Researcher: The target is the response regulatory domain of Escherichia coli ArcA: HILIVEDELVTRNTLKSIFEAEGYDVFEATDGAEMHQILSEYDINLVIMDINLPGKNGLLLARELREQANVALMFLTGRDNEVDKILGLEIGADDYITKPFNPRELTIRARNLL

The starting antibody Fv is: VH: EVQLVESGGGLVQPGGSLKLSCAASGFTFSDYWMNWVRQAPGKGLEWVARILRKTNNYDTYYADSVKDRFTISRDDSKNTAYLQMNNLKTEDTAVYYCARFNPKGDVGFDYWGQGTLVTVSS VL: QTVVTQEPSLTVSPGGTVTLTCGSSTGAIPSGRRVNWVQQKPGQAPRGLIGSTSSRLSGTPARFSGSLLGGKAALTLSGVQPEDEAEYYCLLLYFEGSVFGGGTKLTVL

How does it sit?

Modeller: Every structure is predicted, and every effect reflects a computed assessment of the interface, not a measurement. With each chain numbered sequentially, light residues 31 to 34 meet target H1 and the stretch from L39 to D43, where a helix ends. Light F95 lies against that helix, and heavy W33 touches target S40. Heavy R53 and K104 reach a second target helix around E67 and Q68.

Researcher: What does R to V at light position 34 do?

Modeller: This CDR-L1 arginine hydrogen-bonds to the backbone of target L39 and Y42, pairs backbones with E41, and rests against E41 through D43. Valine is predicted to be damaging, and no reliable pose emerges. It probably cannot replace arginine's long reach and hydrogen-bond donors at the helix end.

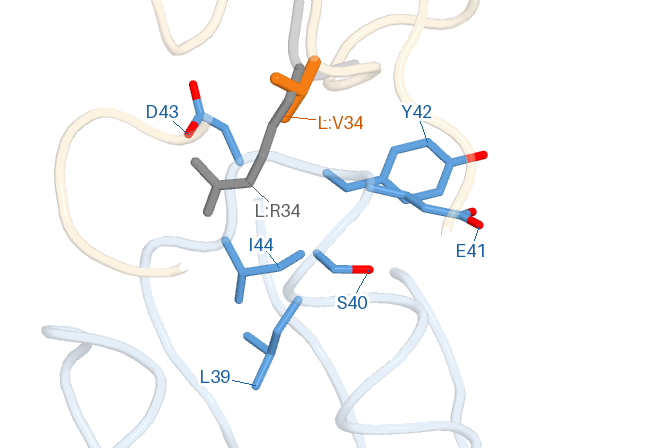
Light R34 (gray) to V (orange), with target L39 through I44 in blue. Only one of the repeated predictions is pictured each time, with dashes for its possible hydrogen bonds; some don't hold up in repeat predictions, and the text doesn't count them.

Researcher: And F to T at light position 95?

Modeller: The CDR-L3 phenylalanine lies against target H36, Q37 and E41, and its backbone bonds to E41. With threonine the modelled interaction gets weaker. The complex has no dependable placement, perhaps because a short, branched side chain covers too little of the helix.

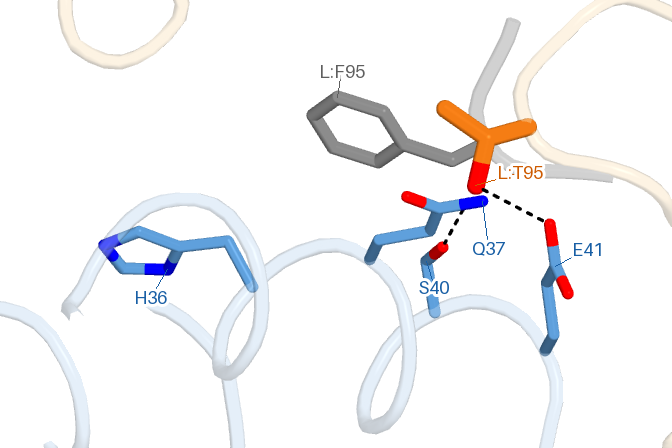
Light F95 to T, beside target H36, Q37, S40 and E41.

Researcher: What about E to K at light position 96?

Modeller: The glutamate has no consistent target contact. The substitution is predicted to be tolerated, without gain, so the starting design stays. Lysine finds no partner either, which likely explains why reversing the charge matters little.

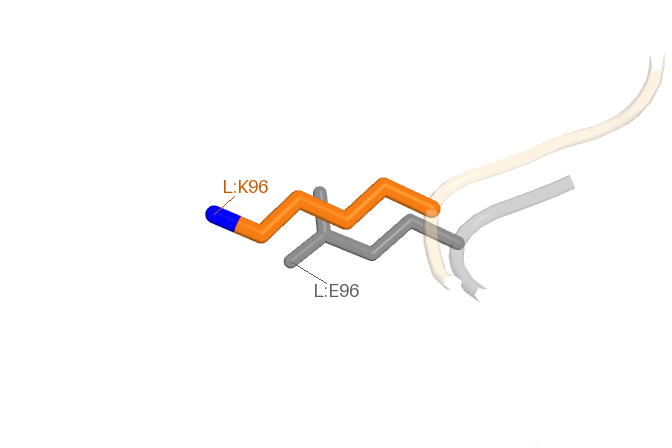
Light E96 to K, with no target residue near enough to show.

Researcher: How does F to Y at light position 95 fare?

Modeller: This replaces the same ring on target H36, Q37 and E41. Tyrosine is superior by the score and is carried forward. It keeps the H36 and Q37 packing and the backbone bond to E41, though not the E41 packing, while light R33 gains a bond to that glutamate's backbone. A hydroxyl tip may suit this polar surface.

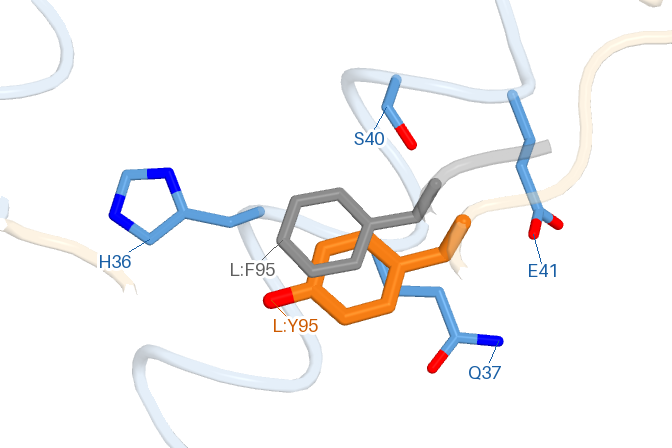
Light F95 to Y, beside target H36, Q37, S40 and E41.

Researcher: Suppose the next step is L to R at light position 93?

Modeller: Leucine only grazes target S40 and E41. Arginine comes out level with the best design so far and is not kept. It remains just as peripheral, which may be why. Elsewhere, heavy T55 gains contacts with target K56 and E64, and light R33 loses its new bond.

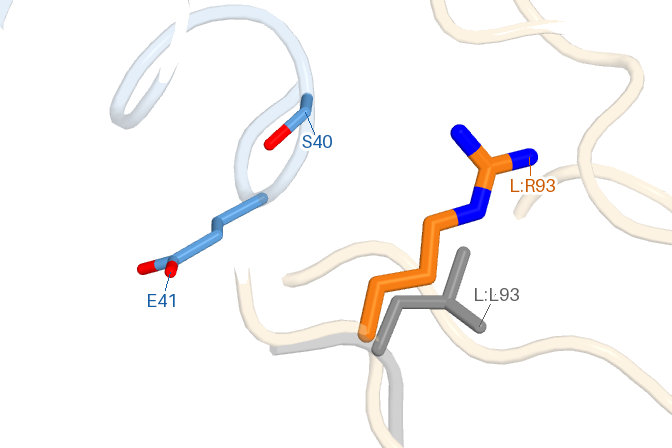
Light L93 to R, near target S40 and E41.

Researcher: And Y to S at light position 95?

Modeller: Tyrosine covers target H36 and Q37 and bonds through its backbone to E41. Serine is computed to be strongly unfavorable, leaving no trustworthy pose. A hydroxyl without the bulk beneath it is apparently not enough.

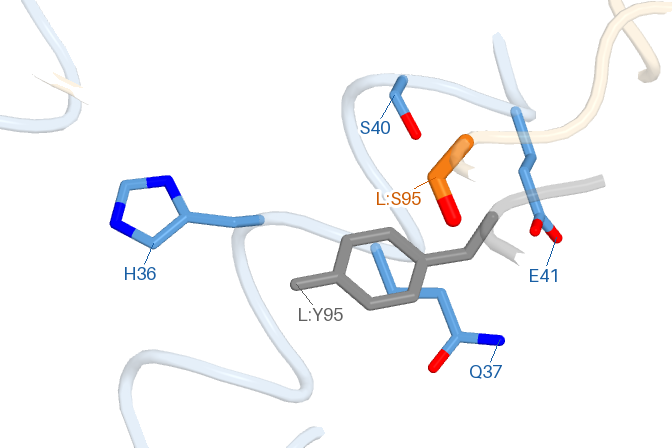
Light Y95 to S, beside target H36, Q37, S40 and E41.

Researcher: What of Y to Q at light position 95?

Modeller: The same tyrosine contacts are at stake. Glutamine is predicted to be tolerated, though tyrosine stays. It retains the Q37 packing and E41 bond. Heavy G105 gains a bond to target Q68, light R34 forms a salt bridge with target D43, and light R33 swaps its bond to the E41 backbone for one to target Y42. A long polar side chain seems able to stand in for the ring.

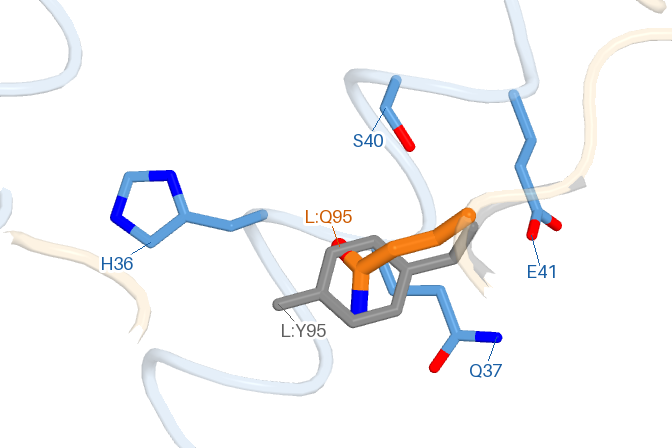
Light Y95 to Q, beside target H36, Q37, S40 and E41.

Researcher: And Y to I at light position 95?

Modeller: Compared with tyrosine on target H36 and Q37, isoleucine is inferior by the score. It holds Q37 and E41 as glutamine does, and light R33 makes the same swap, but heavy K104 loses its packing on target E67. Given threonine's result, branching next to the backbone may fit poorly here.

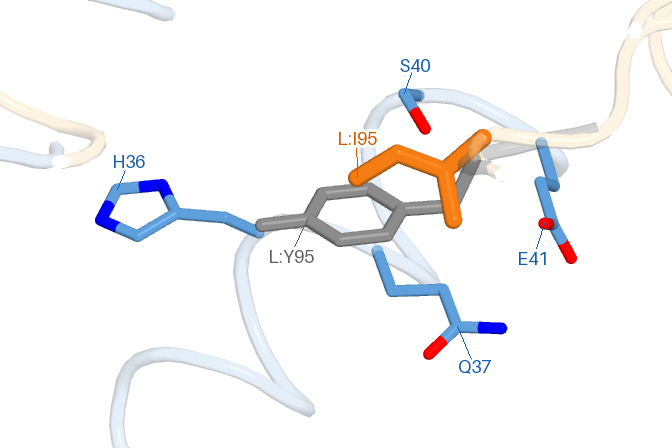
Light Y95 to I, beside target H36, Q37, S40 and E41.

Researcher: What happens with V to P at heavy position 107?

Modeller: This CDR-H3 valine rests on target S40. The modelled interaction is essentially unchanged, and valine stays. Proline makes no lasting contact. Light L93 replaces heavy W33 on target S40 and heavy G105 pairs backbones with target Q68, while heavy K104 leaves target E67 and light R33 loses its salt bridge. Gains and losses may cancel.

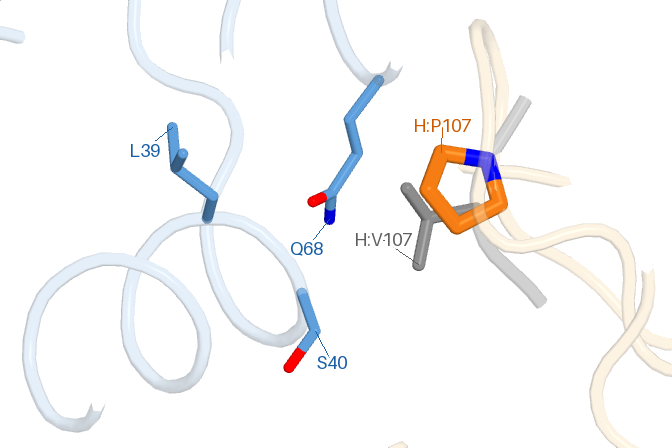
Heavy V107 to P, near target L39, S40 and Q68.

Researcher: How about P to L at heavy position 103?

Modeller: Proline just brushes target Q68. Leucine is computed to be favorable and joins the best design so far. It too hardly reaches Q68, so the contacts do not explain the gain. Removing proline's constraint might let CDR-H3 settle differently.

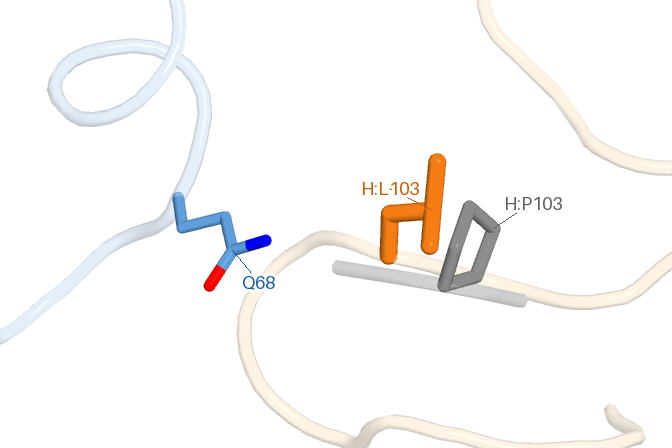
Heavy P103 to L, near target Q68.

Researcher: And R to F at light position 33?

Modeller: Arginine forms a salt bridge with target E41, bonds to its backbone and leans on Y42. With phenylalanine the modelled interaction gets stronger, and the substitution is kept. The ring lies against E41 and Y42, while light Y95 shifts its packing from target H36 to E41. Aromatic packing plausibly outweighs the lost salt bridge, whose charges must compete with water.

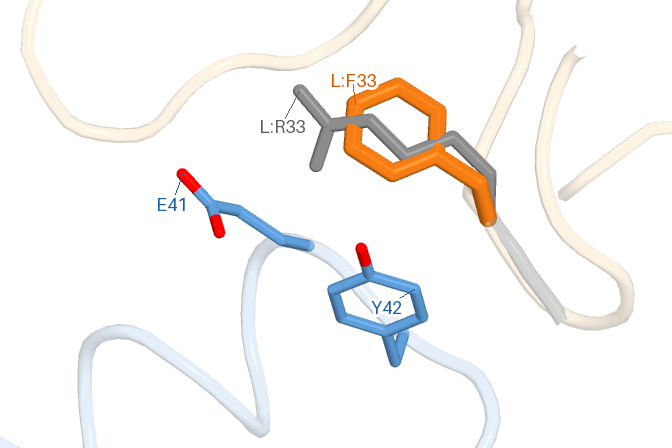
Light R33 to F, beside target E41 and Y42.

Researcher: What does L to M at heavy position 103 give?

Modeller: In the current design, leucine sits against target Q68. Methionine is computed to be neutral, so leucine remains. Its backbone bonds to Q68, heavy F101 meets target S40, and heavy D31 approaches the like-charged target E67. Either flexible, nonpolar side chain seems to serve.

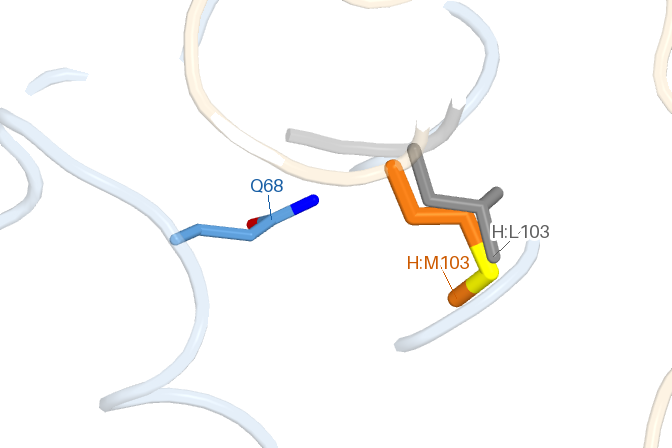
Heavy L103 to M, near target Q68.

Researcher: And L to H at heavy position 103?

Modeller: Again the leucine on target Q68 is replaced. Histidine is predicted to be severely damaging. Yet it touches Q68 and bonds to the backbone of target E67, as heavy R53 now does. Light P30 gains target Y42, while light S31 loses its bond to target H1. These contacts hardly explain so large a drop; a rigid polar ring may suit the loop poorly.

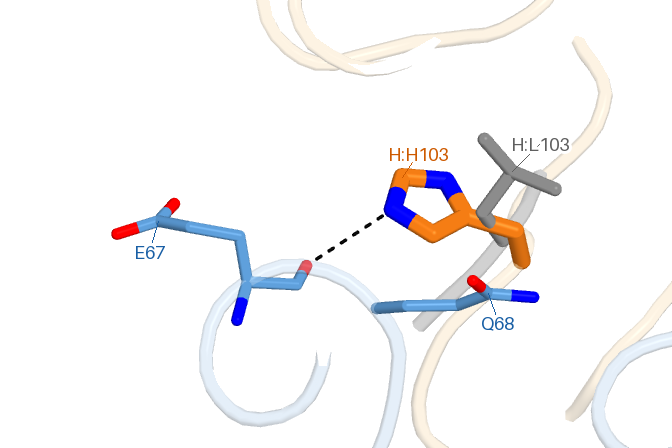
Heavy L103 to H, near target E67 and Q68.

Researcher: What about K to Q at heavy position 104?

Modeller: Lysine lies against target Q68. Glutamine is about equal by the score and is not adopted. It pairs backbones with Q68 and touches both Q68 and A69, while heavy R53 also reaches Q68. The positive charge appears dispensable.

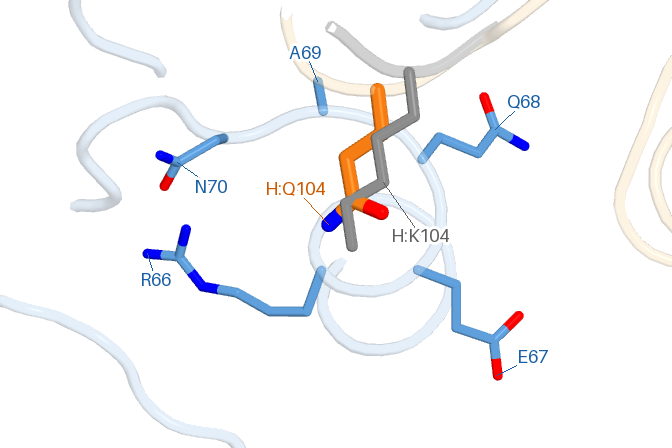
Heavy K104 to Q, near target R66 through N70.

Researcher: Which design is best overall?

Modeller: The one carrying light Y95, heavy L103 and light F33. It is far superior to the start by the score, with moderate confidence in its predicted interface.

Its sequence is: VH: EVQLVESGGGLVQPGGSLKLSCAASGFTFSDYWMNWVRQAPGKGLEWVARILRKTNNYDTYYADSVKDRFTISRDDSKNTAYLQMNNLKTEDTAVYYCARFNLKGDVGFDYWGQGTLVTVSS VL: QTVVTQEPSLTVSPGGTVTLTCGSSTGAIPSGFRVNWVQQKPGQAPRGLIGSTSSRLSGTPARFSGSLLGGKAALTLSGVQPEDEAEYYCLLLYYEGSVFGGGTKLTVL

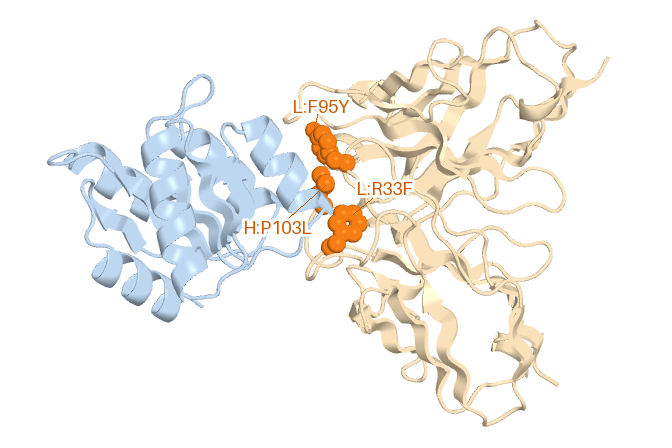
The final complex, with the target pale blue, the binder pale orange and the changed side chains as orange spheres.

Researcher: So what does this target want from a binder?

Modeller: The predictions favor a light-chain grip on target Q37 through D43. That means arginine at light 34 to bond with the backbone at the helix end, phenylalanine at light 33 against target E41 and Y42, and a long, polar-tipped tyrosine or glutamine at light 95. Near target Q68, they favor leucine or methionine at heavy 103 over proline, while heavy 104 accepts lysine or glutamine. They argue against valine at light 34, small or beta-branched residues at light 95, and histidine at heavy 103, even though it adds contacts.